Designing a minibinder for a Desemzia 4VR domain protein

How does a small protein grip a surface that is both oily and charged? The site on this target, a predicted hydrocarbon binding protein from Desemzia with a 4VR domain, sets aromatic and aliphatic side chains among acidic and basic ones. A binder has to cover the nonpolar parts while leaving nearby charges with either water or a partner. All structures and binding outcomes here are computed, and none is measured in the laboratory.

Target sequence: MKSLKKKLKPEEFNSALIDTPVNLFGHELIRTELLTNLLGKDAEAILYWAGKELARNHPLTSYEEVVQFFEQASFGTLDRTKEKRSSSTYSLYGKLIDLRLSQKEPVFSLEAGFLAEQMQQINGVYAEAYAEVIKNKTVLITLKWDNKDLVEMNQNN

Starting binder, 76 residues: MLYIIRLPIKEEERSLSRKRLVRFFLRNYEFDMFLYLFSKGVSDDEIFKVQRAIQRGRFRYYVKDNIVELEVYVPD

Backbone model:
């Protein structure tokens, strides 16, 4: 008799993955070495927009959920260090981040694009971000927005 | 500047209302749009302007044979 196997819903699939450890080496082969070689000189631009797309597929409702996602996805530990009227600064750190910073020209635009899109959705205003490596020790992500620049699809209708 | 973008859509996506189709397109096709324009040599900065124009409703679109064509106006 054929088994009555049920396909997992997306949220059940994600939950199963979150609890399953993998070797960091394999993770980094895909995230940094493979992607960098495939994308070449365009990696920074392409990964930023890819990060925005990834965020749209994993919508979050609060900054706290964004921080949790960063941990679960191995993006790193995210900490908001400054907040101004139309910008915020975030520190991105952790063991994985330290390892990447030991390499030549690491790219963090994926994380910046993800953050920009999530915060845009959460706050309802258009936002952009960029990541920068300060003195090869610190990754900062700067989020900028204009409070009058409302996302049309988040307006009343 | 006028940007013309042609992307395939699935049969079920032909029936969405215009407002829902725009939301669906931006959510699901933004990266495809980026890749299309980027492959044409459009700068990352200009692609940001195209995305903004779409979010601000400065475009027309029509569907023919499971192809959506966006005509997006970006002021200089």
């Amino acid at each position: 008799m054929k088994s009555l196997k049920k396909k997992l819903k997306p949220e059940e699939f994600n939950s199963a993955l979150i609890d399953t450890p993998v070797n960091l080496f394999g993770h980094e082969l895909i995230r940094t070495e493979l992607l960098t070689n495939l994308l070449g000189k365009d990696a920074e631009a392409i990964l930023y927009w890819a990060g925005k797309e990834l965020a749209r597929n994993h919508p979050l409702t609060s900054y706290e959920e964004v921080v949790q996602f960063f941990e679960q996805a191995s993006f790193g530990t995210l900490d908001r260090t400054k907040e101004k009227r139309s910008s915020s600064t975030y520190s991105l750190y952790g063991k994985l981040i330290d390892l990447r910073l030991s390499q030549k020209e690491p790219v963090f635009s994926l994380e910046a694009g993800f953050l920009a899109e999530q915060m845009q959705q959460i706050n309802g205003v258009y936002a952009e971000a960029y990541a920068e490596v300060i003195k090869n020790k610190t990754v900062l992500i700067t989020l900028k927005w204009d409070n009058k620049d409302l996302v049309e699809m988040n307006q009343n209708n | 500047m006028l940007y013309i973008i042609r992307l395939p859509i699935k049969e079920e996506e032909r029936s969405l209302s215009r407002k829902r189709l725009v939301r669906f397109f931006l959510r699901n096709y933004e990266f495809d749009m980026f890749l299309y324009l980027f492959s044409k040599g459009v700068s990352d900065d200009e692609i940001f302007k195209v995305q903004r124009a779409i979010q601000r409703g400065r475009f027309r679109y029509y569907v023919k044979d499971n192809i959506v064509e966006l005509e997006v106006y970006v002021p200089d």

The binder presents its second and third helices to the target. Each design is made from the incumbent, the best design so far, and compared with it. Replacements always refer to the binder.

1. Is it correct to say that F34Y+F48Y outperforms the starting design in predicted binding? No, it underperforms. Originally, binder F34 lies against target A45, I46 and W49, and binder F48 against target Y48, W49 and E128. With both tyrosines, the binder cannot be placed reliably. An added hydroxyl may be costly in these largely nonpolar surroundings, though either replacement could be responsible.

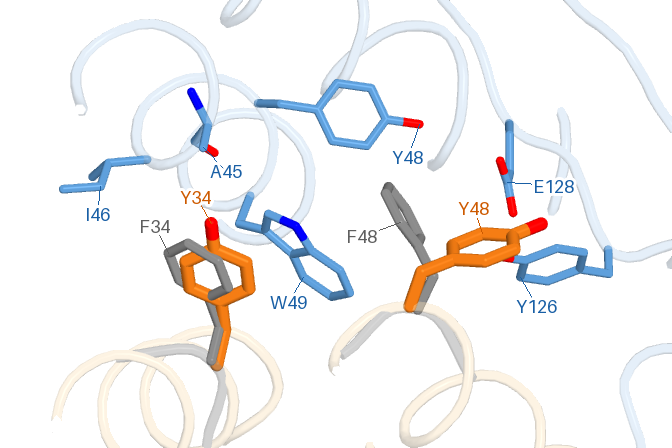
F34Y+F48Y laid onto the earlier pose near target A45, I46, Y48 and W49, with old side chains gray, new ones orange and target residues blue. Dashes in these pictures mark polar contacts in a single prediction; the text counts only contacts that most of the models share.

2. Is Q55H bad news for predicted binding? No, it is very good news, and this design becomes the incumbent. The histidine, on the third helix, rests against target Y126 as the glutamine did, and its flat ring may suit that aromatic neighbor better. Elsewhere, binder E30 settles against target K52 and R56, while binder R52 loses its salt bridge to target D149 and meets E128.

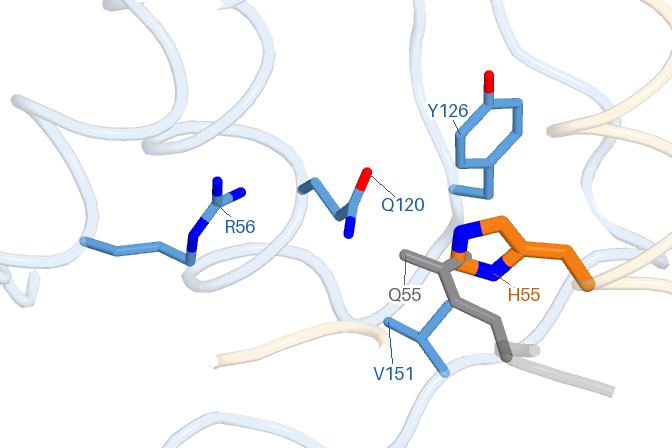
Q55H with target R56, Q120, Y126 and V151.

3. Does F31L+H55Q leave the target more firmly bound in the prediction? No, far less firmly. The pair removes the second-helix ring that covers target I46, W49 and A50, and undoes the histidine beside target Y126. No dependable binding geometry emerges. Since the starting design has a defined interface with Q55, the smaller leucine probably adds damage of its own.

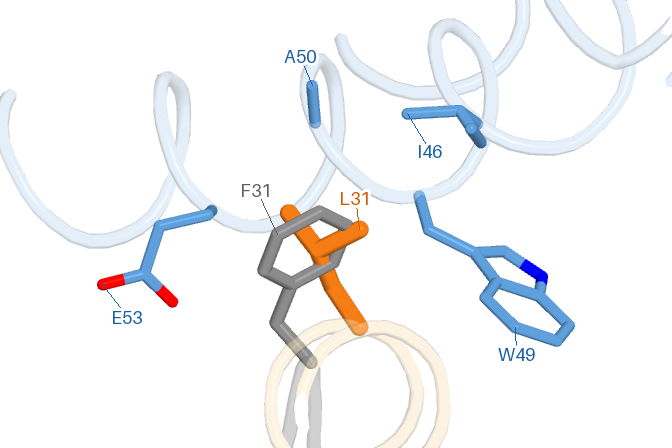
F31L with target I46, W49, A50 and E53.

4. Suppose someone swaps in R56H: is that a predicted upgrade? No, a downgrade. The binder's R56, on the third helix, lies along target D149 and forms a salt bridge with it. Histidine offers only a hydrogen bond. Shorter and mostly uncharged, it is probably a poorer partner for the carboxylate.

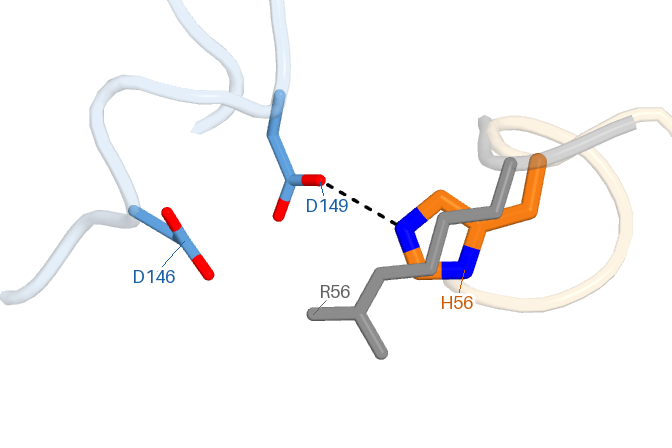
R56H with target D146 and D149.

5. What does M1P+F48K do to predicted binding? It leaves it about the same, so the incumbent stays. Position 1, in the binder's first strand, has no lasting target contact as either residue. Binder K48 gives up the contact with target E128 but still lies against Y48 and W49, suggesting that the hydrocarbon stem of lysine can stand in for a ring.

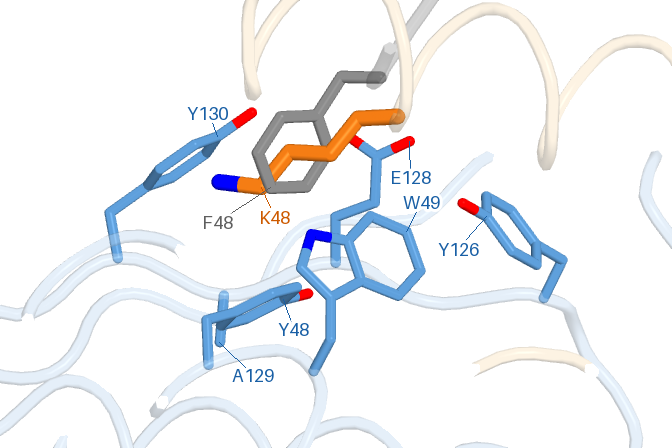
F48K with target Y48, W49, Y126 and E128.

6. Does E30L+F38Y outperform the incumbent in predicted binding? No, it falls far short. Binder E30, on the second helix, touches target W49 and forms salt bridges with target K52 and R56, which leucine cannot do. Binder F38 sits against target D42, A45 and I46, where tyrosine would add a hydroxyl. The modelled arrangement becomes uncertain, and the two effects cannot be separated.

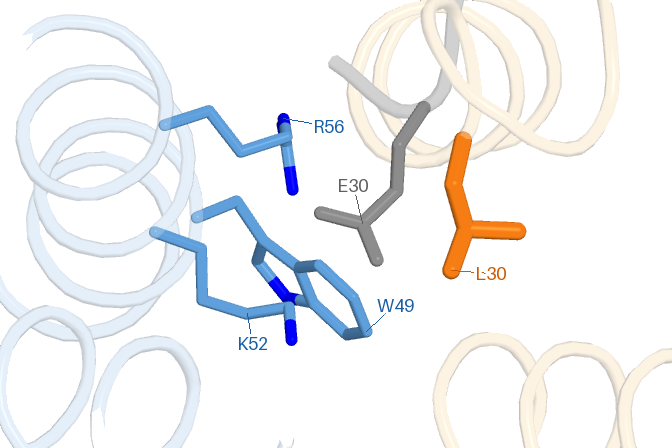
E30L laid onto the earlier pose, with target W49, K52 and R56.

7. Is F48S bad news for predicted binding? Yes, very bad news. Where phenylalanine covers target Y48, W49 and E128, serine only grazes W49, Y126 and E128. Binder E30 also loses its salt bridge to target K52, and binder R52 its contact with target E128. Since lysine is tolerated, position 48 seems to need reach and nonpolar surface more than aromaticity.

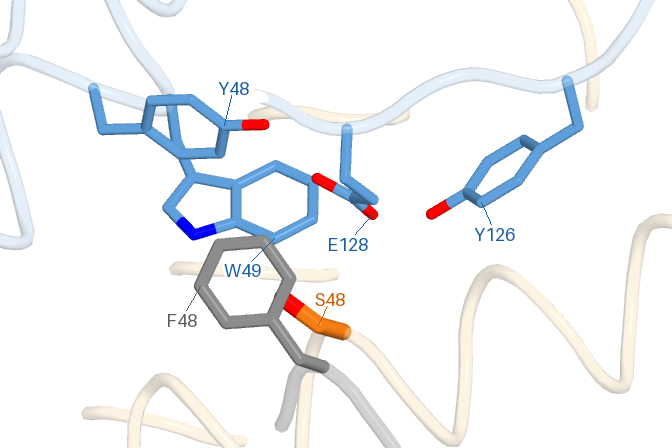
F48S with target Y48, W49, Y126 and E128.

8. Is the target predicted to be held more firmly with D44L? No, less firmly. Binder D44, on the third helix, touches target A45 and hydrogen bonds to W49. Leucine keeps the first contact, but its side chain cannot hydrogen bond, which plausibly explains the decline. Other contacts slip too, including binder F38 against target I46.

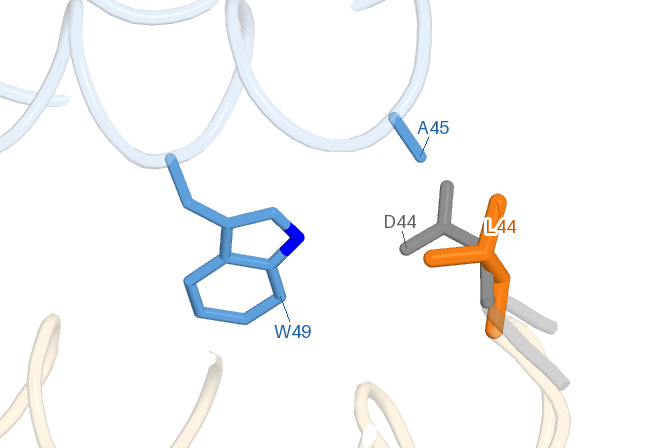
D44L with target A45 and W49.

9. Would swapping in R27N+E30D be a predicted upgrade? No, a downgrade. The backbone hydrogen bond between binder R27 and target R56 dwindles to a glancing contact. The shorter D30 keeps its salt bridges to target K52 and R56 but no longer nestles against them. Binder D44 and I47 lose their hold on target W49, and binder D32 comes near the like-charged target E53. Either replacement could be behind these shifts.

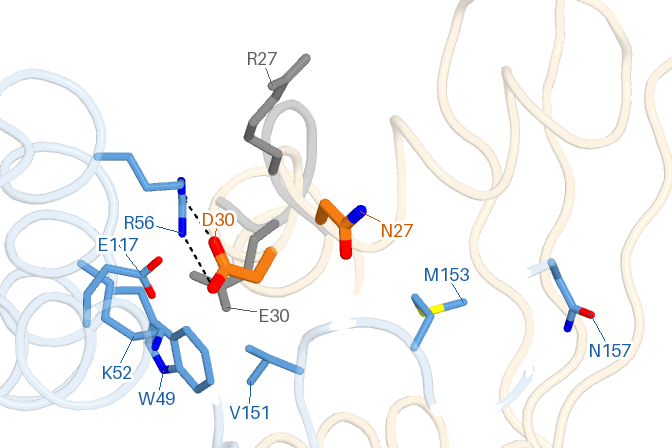
R27N+E30D with target W49, K52, R56 and E117.

10. What is the predicted consequence of E30R? Greatly reduced binding. This single replacement puts a positive side chain where glutamate pairs with the positive target K52 and R56, and the binder no longer finds a credible position. Lost salt bridges and new repulsion are the likely causes.

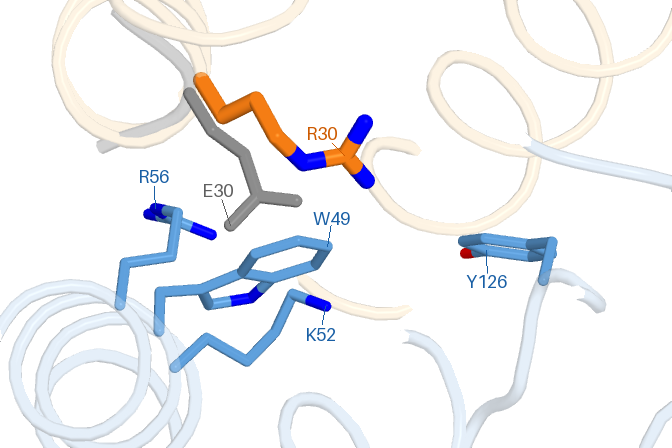
E30R laid onto the earlier pose, with target W49, K52 and R56.

11. Is it correct that L26R+E30Q beats the incumbent in predicted binding? No, it does far worse, and its placement is unresolved. Binder L26, on the second helix, only brushes target R56, and arginine brings positive charge to that neighborhood. Glutamine keeps the shape of binder E30 without the charge for its salt bridges. Both changes may work against this basic patch.

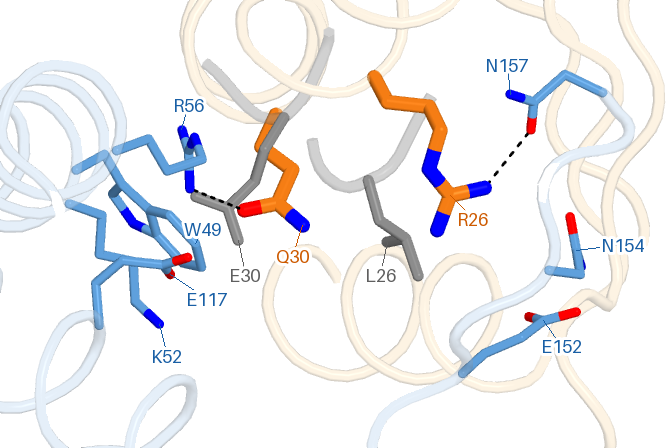
L26R+E30Q with target W49, K52, R56 and E152.

12. Does D44N+Q51V spell trouble for predicted binding? No, it is good news, and the pair joins H55 in the new incumbent. Binder N44 keeps the contact with target A45 and the hydrogen bond to W49. Binder V51, further along the third helix, touches target W49 and Y126 as glutamine did. The partners are unchanged, so they do not explain the gain. Burying a neutral amide or a nonpolar valine may cost less, but neither replacement is tested alone.

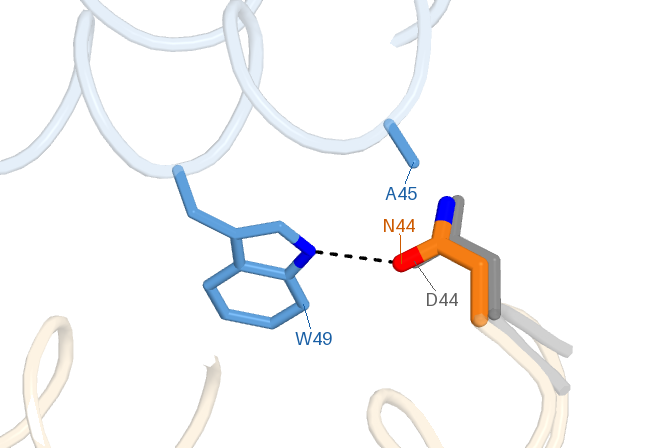
D44N with target A45 and W49.

13. Does R20K+E30K give a firmer predicted hold on the target? No, a far weaker one. Binder position 20, on the second helix, stays clear of the target either way. Binder K30 still touches target W49 and gains a salt bridge to E117, which glutamate would tend to repel. However, it now faces like charges in target K52 and R56, and binder R52 loses its salt bridge to target E128. Pairing with E117 appears to be poor compensation.

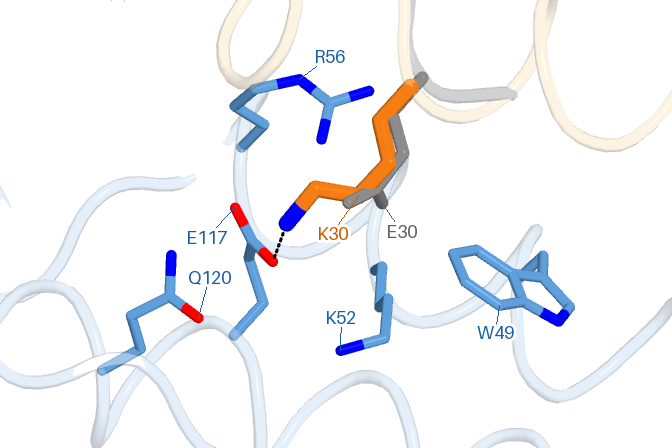
E30K with target W49, K52, R56 and E117.

14. Suppose L26R+E30D goes in: is predicted binding upgraded? No, it is downgraded. Binder position 26 trades a faint contact with target R56 for faint ones with V151 and E152. Binder D30 keeps target W49 and the salt bridge to K52 but loses R56, and binder F38 leaves target I46. Aspartate may be too short to engage both basic residues fully, though the new arginine could contribute.

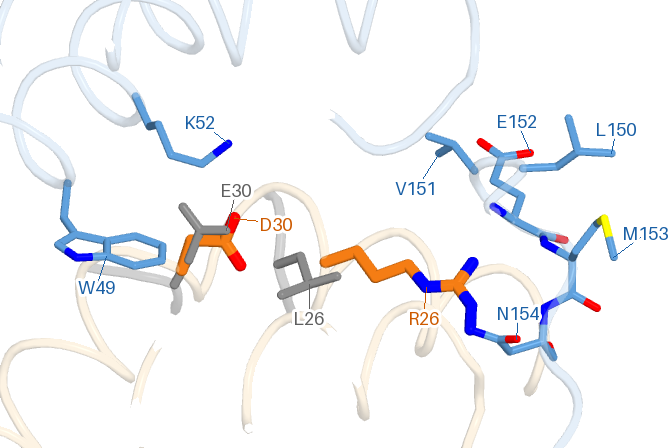
L26R+E30D with target W49, K52, V151 and E152.

15. How does N28D affect predicted binding? It is essentially unaltered, and the incumbent stays. Binder position 28 is on the second helix, but neither residue makes a persistent target contact, so the added charge presumably has little to act on.

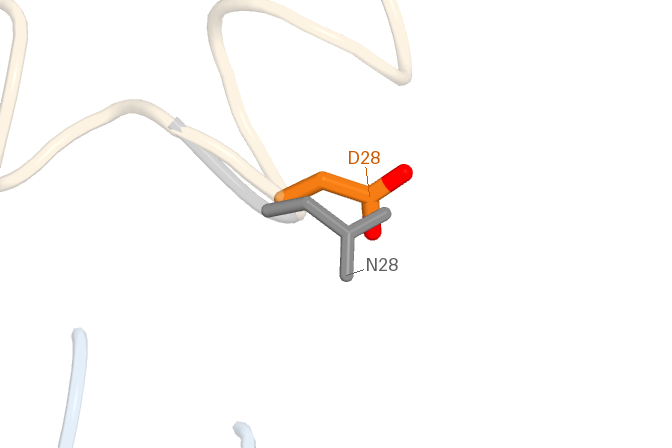
N28D, with no target residue close enough to be drawn.

16. Does E30R+F34Y surpass the incumbent in predicted binding? No, it trails far behind, with no trustworthy placement. Arginine again removes the acid facing target K52 and R56, while tyrosine alters the ring against target A45, I46 and W49. E30R is very damaging alone in design 10, so this says little about F34Y.

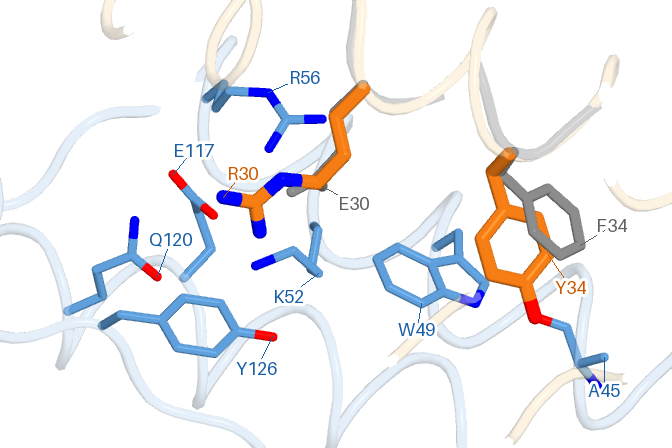
E30R+F34Y laid onto the earlier pose, with target A45, W49, K52 and R56.

17. Is K10S+F24Y bad news for predicted binding? No, it is good news, and this design becomes the incumbent. Binder position 10 is in a loop and position 24 on the second helix, and neither engages the target steadily before or after. The contacts therefore do not explain the improvement.

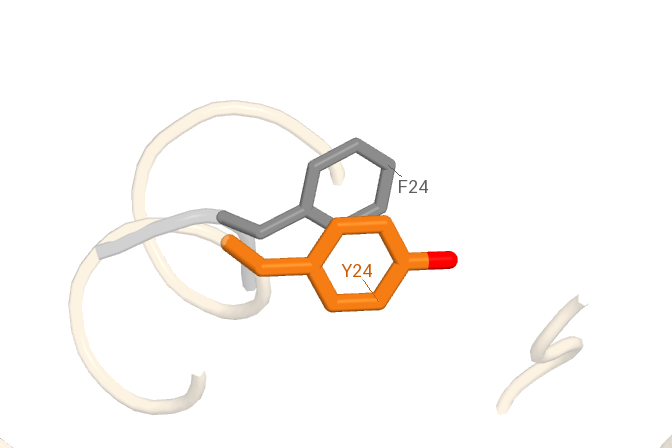
F24Y, with no target residue close enough to be drawn.

Which design is best overall? Design 17, which carries K10S+F24Y+D44N+Q51V+Q55H. It has a confidently modelled interface and is predicted to bind far better than the starting design.

Final sequence: MLYIIRLPISEEERSLSRKRLVRYFLRNYEFDMFLYLFSKGVSNDEIFKVVRAIHRGRFRYYVKDNIVELEVYVPD

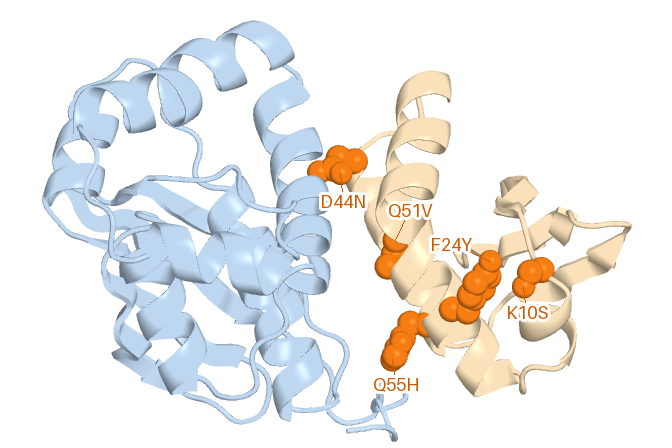
The final complex, with the target pale blue, the binder pale orange and side chains that differ from the start as orange spheres.

What does this target want from a binder? The predictions favor a largely nonpolar cover around target W49. Binder F31, F34 and F38 lie along the helix bearing target A45, I46 and W49, while binder I47, F48 and V51 also meet W49. Position 48 appears to need a long side chain, with phenylalanine or lysine serving. Position 44 favors a hydrogen bond partner for target W49, and position 55 favors histidine over glutamine beside target Y126.

Around that core, the predictions favor matched charges: binder E30 between target K52 and R56, binder R56 against target D149, and binder R52 beside target E128. Every design that replaces E30 fares worse, and those that neutralize or reverse its charge fare far worse. The predictions also argue against serine at binder position 48, leucine at 44 and histidine at 56. Leucine at 31 and tyrosine at 34, 38 or 48 call for caution, although each appears only alongside another replacement.